# Nanobody side chains at an interface with maltose O-acetyltransferase

The target is maltose O-acetyltransferase from Agaricomycotina, possibly a single domain of it.

Target sequence: MAPPPFPPGPGQSADQFNNMVAGRAYNGDAYLQALLHRTAALLAEANATISTPDRQKAFAKFIDFRKGDRKGSYIMSPFMCEYGFNISIGDDCFIGPNNTWLDVAPIHIGHRTMIAANTQIYTPSHPILPEERNGLRGPEWAKPITIGDDCWIGGGVIICPGVTIGNGVTVGAGSVVTKDVEDRVVVAGNPARVIKKLPPVGESIDGNYKPVGGDYPKPHLNGVKAEGENGEARSEPTSPLVRPVQL

Starting nanobody, numbered sequentially: QVQLQESGGGLVQAGGSLRLSCAASGREFSRYAVGWFRQAPGKEREFVAAITADGGRTKYVDSVKGRFTISRDNSKNTVYLEMNSLKPEDTAVYYCGATEAFGSAIMEEDLYDYWGQGTQVTVSS

Predicted structure:
Amino acid sequence: MAPPPFPPGPGQSADQFNNMVAGRAYNGDAYLQALLHRTAALLAEANATISTPDRQKAFAKFIDFRKGDRKGSYIMSPFMCEYGFNISIGDDCFIGPNNTWLDVAPIHIGHRTMIAANTQIYTPSHPILPEERNGLRGPEWAKPITIGDDCWIGGGVIICPGVTIGNGVTVGAGSVVTKDVEDRVVVAGNPARVIKKLPPVGESIDGNYKPVGGDYPKPHLNGVKAEGENGEARSEPTSPLVRPVQL
Amino acid sequence: QVQLQESGGGLVQAGGSLRLSCAASGREFSRYAVGWFRQAPGKEREFVAAITADGGRTKYVDSVKGRFTISRDNSKNTVYLEMNSLKPEDTAVYYCGATEAFGSAIMEEDLYDYWGQGTQVTVSS
């Protein structure tokens, strides 16, 4: 859990913030509103910034970009989140435009993950019973969401509270992910379900369509040896990152 | 907006100590992380130390760990850098800066929006 960007001001309390970050039921208060206002101002600046390097610096003021052995990650504008400080993104990621990430609880993205346009990541929940939800006066709580390394999240995907998506997962465009997803599968639908399992690294699979010819940079093995190799193999691409396309 | 003013620089012999202060004026100082950076003649400005807005976390460049201590007093709108066991290579103009960044990003000079004018620290051998 990241600490907040600033402490409660005079007359403010951390009590609701402490409930929120613990996954307990909480209510809005003046301190939480101050945190939301900070992020709204920083989002407005980042979303108005055209230059890609300058825009990523603007996002780095309120989103945790973890460092790695590659050239960093990119968020395309517009982007929307609530707090920012609950978002942690690995290295070598691409987030397409019109993403909305409700980060009341932590949202963790691994390395080399591509997320296409219009994807929604929802950590918060409210009571199903309308009398308990009680409009603007009722409680909220949230469950964290994790997306692993080397994923391809299609456009228009919705990820529900508390979901863990493993490594090497493809999520078809327009899917609603309501349950955890194991490593190395393709899921699609609403609710999403496994439609294909990927073979071990180095083996072929039907439906992995590639155009003939062109520039295919060396694949990343993520420390896993190709079948038949001896010793530890580690490679880093020297080519530009491949931007995700909507499915 | 935040305005920052450093003080406490001066001439000191190797092995000596100084305390730098970064006094802030303007609104909501407690919402900013504060960093100290230094620039020796002919060199680029480098990170020295930083402290989060709530004072809960501190970061230091390796060459000053164990010798320098950063602290803050939000009631006085002031951040301090206690510099002990000073060496000639610590000679530089020391700047404080303020940023809305958090976590480890408080070490990133490019994320700092507000800067003081600097205070000279000279360590003689």

All structures and effects on binding described here are computed, and are best read as plausible estimates rather than measurements.

## CDR3 and the target helix bearing Lys57 and Lys61

The first candidate carries L111I in CDR3 and ranks better than the starting design. Leu111 rests against the target's Lys57 and Ala60, whereas isoleucine lies against Lys57 and Lys61, whose long aliphatic stems can accommodate a hydrophobic partner. The pose also shifts. Binder Arg31 gains a backbone hydrogen bond to target Arg38, although their positive charges now lie close, and binder Asp54 reaches target Pro4. Meanwhile, binder Phe102 loses its packing with target Lys61 and Ile63, and binder Glu108 its salt bridge to target Lys67. The benefit may therefore lie partly in the overall reseating. This candidate becomes the reference.

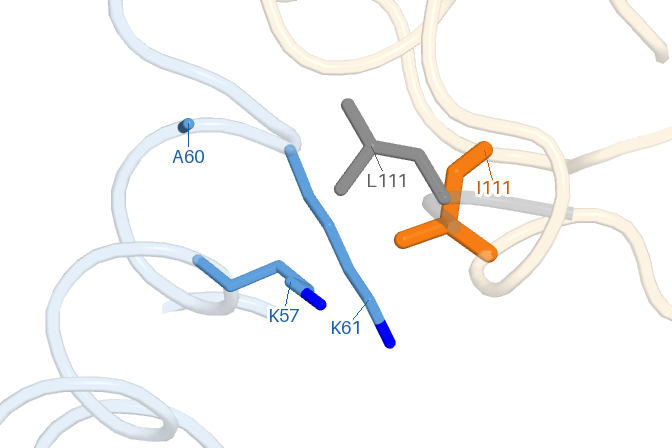
L111I beside target Lys57, Ala60 and Lys61, with the old side chain gray, the new one orange and target residues blue. The close-ups each come from a single predicted structure, whose polar contacts are dashed; the text counts only contacts that most of the models share.

At the same position, I111V ranks far worse. Valine keeps isoleucine's β-branch but is a carbon shorter, and the model can no longer place the binder reliably. Branching alone is evidently insufficient, and the extra reach toward the target's two lysines probably matters. Ile111 stays.

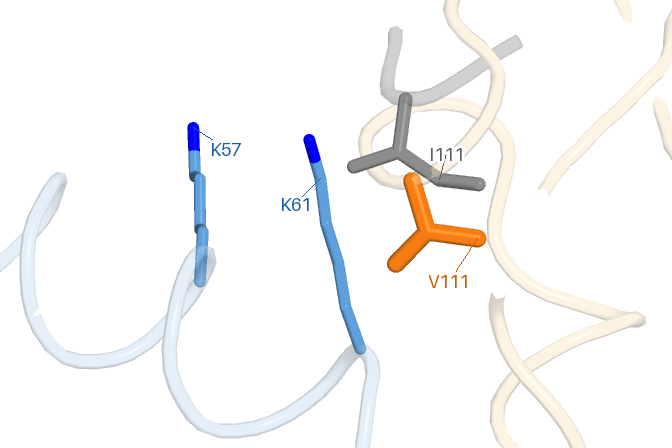
I111V with target Lys57 and Lys61.

The CDR3 mutation G103W also ranks far worse than the reference. Gly103 forms a main-chain hydrogen bond with the backbone of target Lys61, which requires the chains to approach closely. With tryptophan, no dependable binding arrangement emerges, plausibly because the indole ring has no room there.

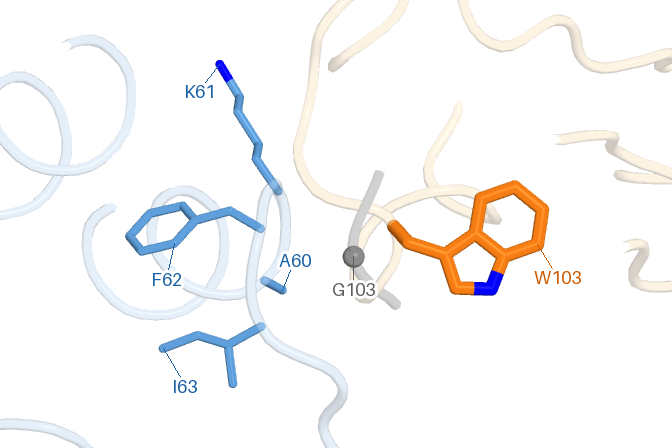
G103W, laid onto the reference pose, with target Ala60, Lys61, Phe62 and Ile63.

With D110N, again in CDR3, the candidate ranks far worse. Asp110 touches target Lys57 and forms a salt bridge with it. Asparagine has nearly the same shape but no charge, and it leaves the binder's placement uncertain. This suggests that the charge pair helps anchor the loop, and aspartate is retained.

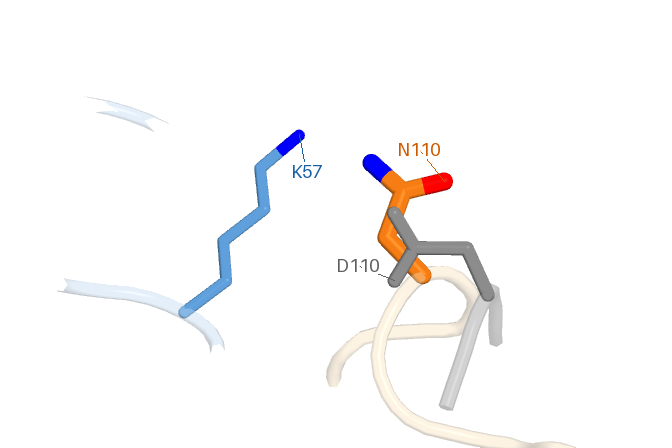
D110N with target Lys57.

## CDR1 and CDR2 along the target's N-terminal segment

In CDR1, R31Q ranks better. Arg31 lies against target Phe6 and makes a backbone hydrogen bond to target Arg38, at the cost of bringing like charges together. Glutamine preserves both contacts, removes that charge and adds a hydrogen bond to Arg38. Either relief of repulsion or the new bond could account for the gain. The reference now carries L111I and R31Q.

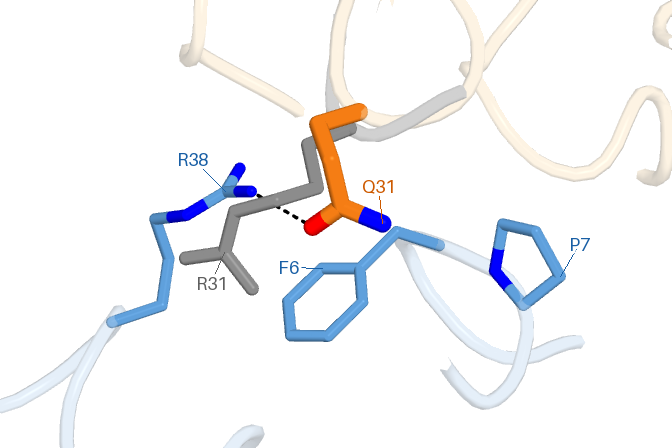
R31Q with target Phe6, Pro7 and Arg38.

The next candidate introduces G56L in CDR2 and ranks worse. Gly56 only grazes target Pro3, while leucine sits against it. The added hydrophobic contact does not explain the decline; the loop may instead depend on backbone angles that glycine adopts more easily. The mutation is dropped.

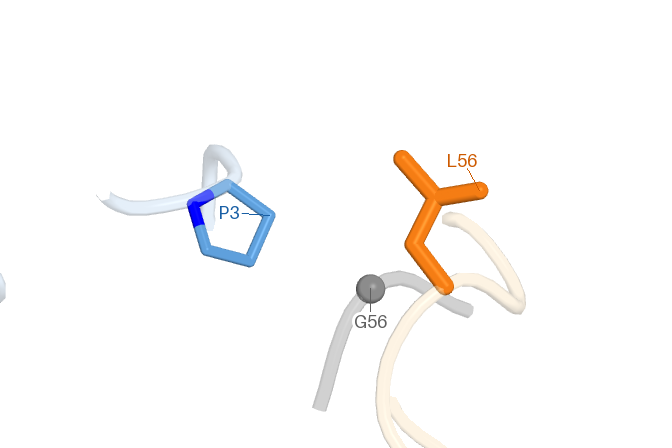
G56L with target Pro3.

R57Q, at the neighbouring binder position, ranks far worse. Arginine and glutamine both lie against target Pro3, so the contacts offer no explanation. Arginine's charge or length may matter in some less direct way, and it remains in the reference.

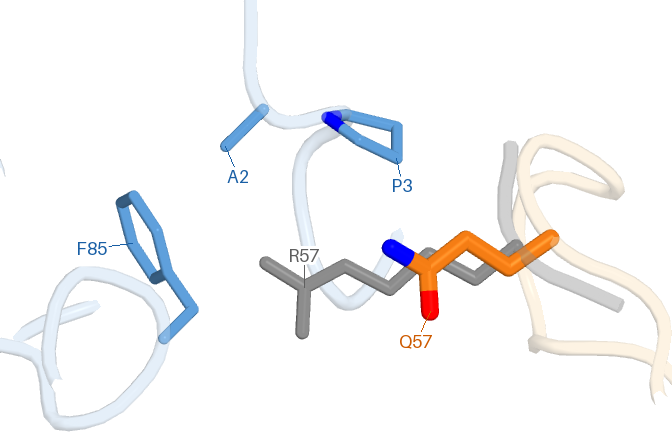
R57Q with target Ala2, Pro3 and Phe85.

Replacing a CDR2 aspartate through D54S gives a candidate that ranks better. Asp54 holds a carboxylate against the target's largely nonpolar Pro4, Phe6 and Pro7, with no compensating charge pair. Serine gives up Pro7 but keeps the other contacts, hydrogen-bonds to the backbone of Pro4 and forms a main-chain bond with Pro5. Binder Ala53 also bonds to the backbone of target Pro5, and binder Gln31 to that of Pro7. A small, neutral residue appears to let the loop reach the carbonyls of this proline-rich stretch. D54S joins the reference.

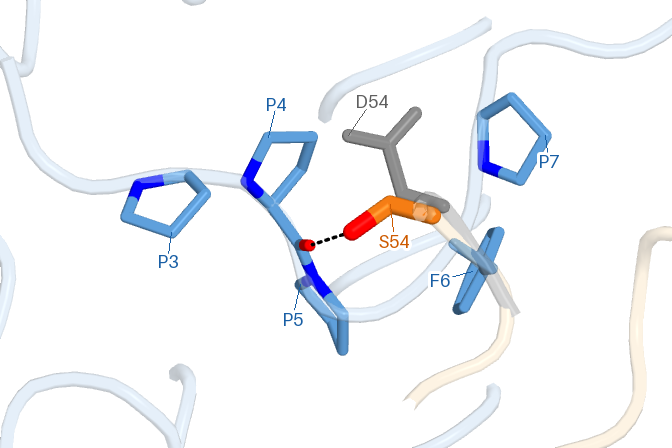
D54S with target Pro3, Pro4, Pro5, Phe6 and Pro7.

## Backbone contacts of CDR3 and CDR2

Back in CDR3, G103S ranks worse. Serine keeps glycine's main-chain bond to target Lys61, adds a hydrogen bond to the backbone of Ala60 and touches Phe62. Target Asp64 gains a salt bridge with binder Arg57 and hydrogen bonds with binder Ser104. However, binder Ser104, Ala53 and Gln31 lose their bonds to the target backbone at Ala60, Pro5 and Pro7, respectively. Even a small side chain seems to disturb the fit across several loops, so glycine is kept.

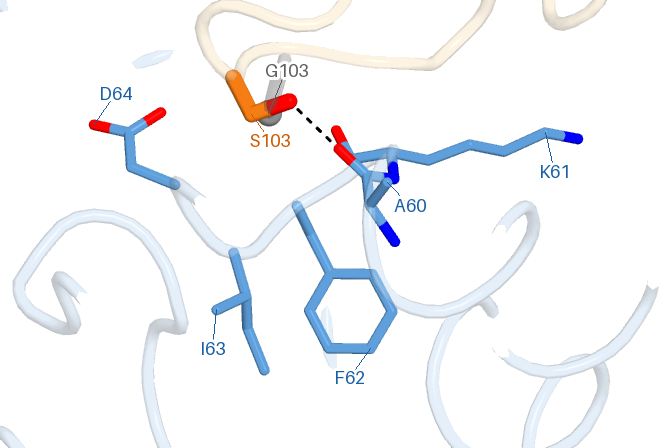
G103S with target Ala60, Lys61, Phe62, Ile63 and Asp64.

The CDR2 mutation A53G ranks better than the reference. Glycine gives up alanine's contact with target Phe6 while preserving the main-chain bond to Pro5. Binder Gln31 loses its bond to target Pro7, but binder Ser30 now rests against that proline, and binder Phe102 meets target Arg38. Removing the methyl group may allow the surfaces to settle together more comfortably. This candidate is the new reference.

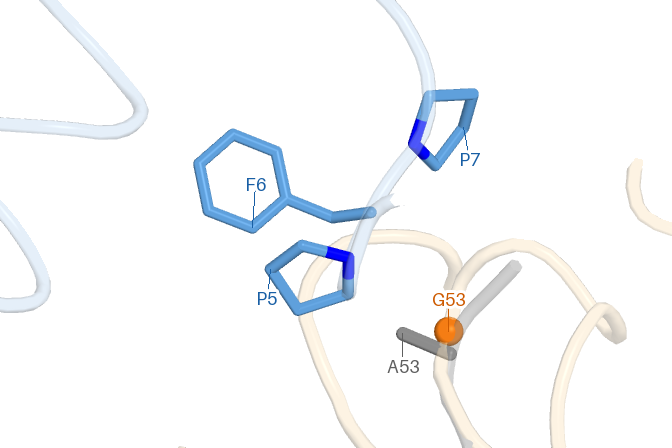
A53G with target Pro5, Phe6 and Pro7.

A105F, in CDR3, ranks far worse. Ala105 fits against target Ala60 and Lys61 and forms a main-chain bond with Ala60, whereas phenylalanine keeps no consistent contact with the target. Binder Glu108 gains a salt bridge to target Lys57, but the one between binder Lys59 and target Asp64 disappears. The ring is probably too large for the space beside the helix, and alanine stays.

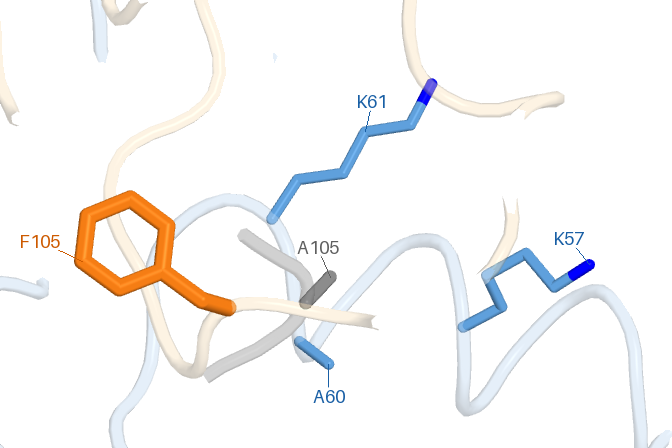
A105F with target Lys57, Ala60 and Lys61.

A candidate with G103L likewise ranks far worse. Leucine reaches target Phe62, Ile63, Asp64 and Phe85, but the main-chain bond to Lys61 is lost. So are the links from binder Ser104 to target Ala60, Phe102 to Arg38, and Lys59 to Asp64. Together with tryptophan and serine, this result suggests that position 103 works best without a side chain, whatever contacts one might add.

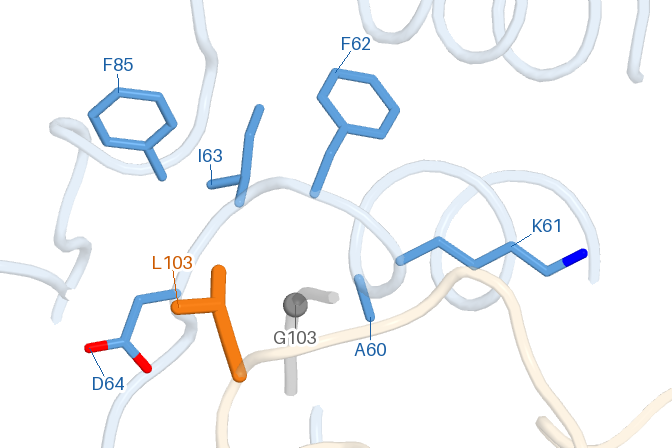
G103L with target Ala60, Lys61, Phe62, Ile63, Asp64 and Phe85.

In CDR2, S54R ranks far worse and is not carried forward. Arginine lies against target Pro4, Phe6 and Pro7, much as the original aspartate does, and lacks serine's hydrogen bonds to the Pro4 and Pro5 backbone. Serine outranks residues of either charge, consistent with a site that prefers a small, neutral hydrogen-bond donor.

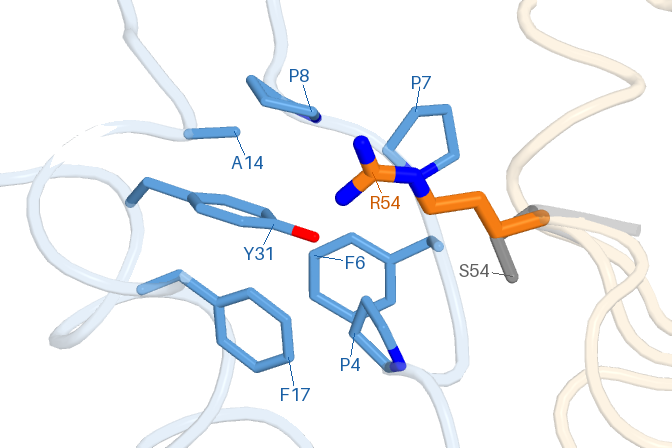
S54R with target Pro4, Phe6, Pro7, Pro8, Ala14, Phe17 and Tyr31.

## The surface around target Arg38

The CDR3 mutation F102L ranks far worse. Phe102 sits among target Pro5, Arg38, Leu42, Phe62 and Phe85, with its main chain bonded to that of Lys61. Leucine preserves all of these except the contact with Phe85. The site seems to need the reach and flat aromatic face of phenylalanine, which is retained.

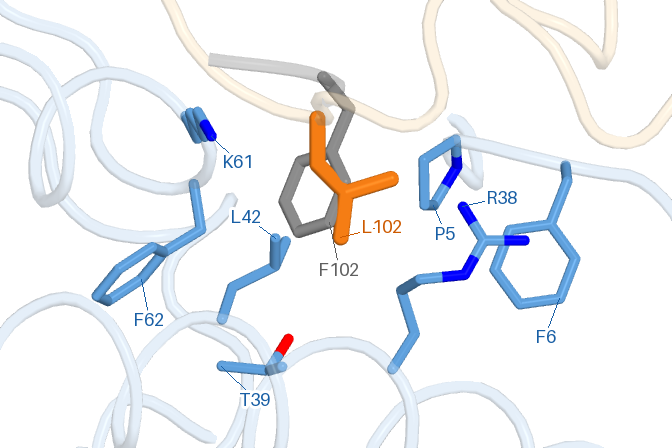
F102L with target Pro5, Phe6, Arg38, Thr39, Leu42, Lys61 and Phe62.

With Q31L in CDR1, the candidate ranks about level with the reference. Leucine keeps the contact with target Phe6 and the backbone bond to Arg38, losing only glutamine's additional hydrogen bond. That bond thus appears dispensable, which points to removal of the positive charge as the likelier benefit of R31Q. Gln31 remains.

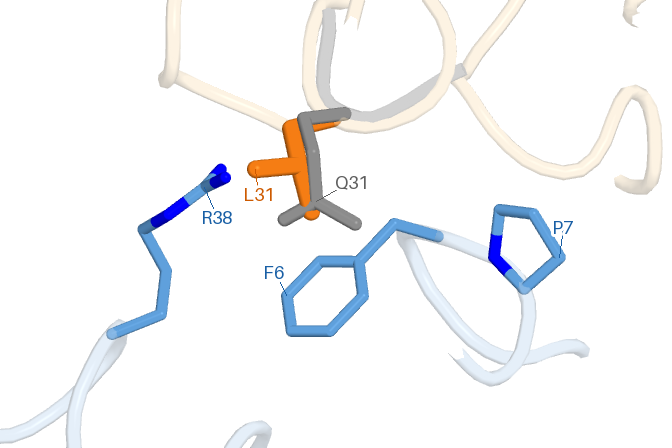
Q31L with target Phe6, Pro7 and Arg38.

## The assembled interface

The best design combines R31Q, A53G, D54S and L111I. It ranks far better than the starting nanobody, and its interface is predicted with confidence.

Final sequence: QVQLQESGGGLVQAGGSLRLSCAASGREFSQYAVGWFRQAPGKEREFVAAITGSGGRTKYVDSVKGRFTISRDNSKNTVYLEMNSLKPEDTAVYYCGATEAFGSAIMEEDIYDYWGQGTQVTVSS

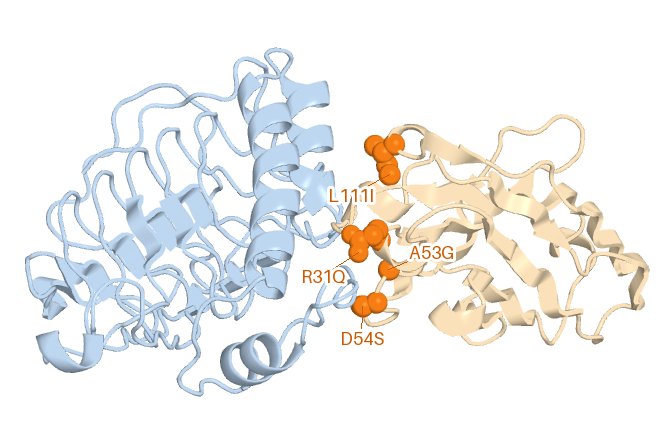
The final complex, with the target pale blue, the binder pale orange and side chains that differ from the start shown as orange spheres.

The predictions favor a binder whose CDR3 follows the target backbone closely from Ala60 to Phe65. Phe102 supplies an aromatic anchor, while Gly103, Ser104 and Ala105 provide main-chain hydrogen bonds, with glycine preferred at 103 and a small residue at 105. Target Lys57 is best met by a negative charge at binder position 110 and by isoleucine at 111, which also contacts target Lys61. Binder Lys59 pairs with target Asp64, although neither it nor Ser104 is tested by mutation.

Along the target's proline-rich N-terminus, the predictions favor glycine at binder positions 53 and 56, serine at 54 and, for reasons that remain unclear, arginine at 57. Position 31 does well with a neutral side chain, polar or hydrophobic. The features to avoid are a positive charge at 31 beside target Arg38, either charge at 54, added bulk where the backbones meet, smaller side chains at 102 or 111, and loss of the charge at 110.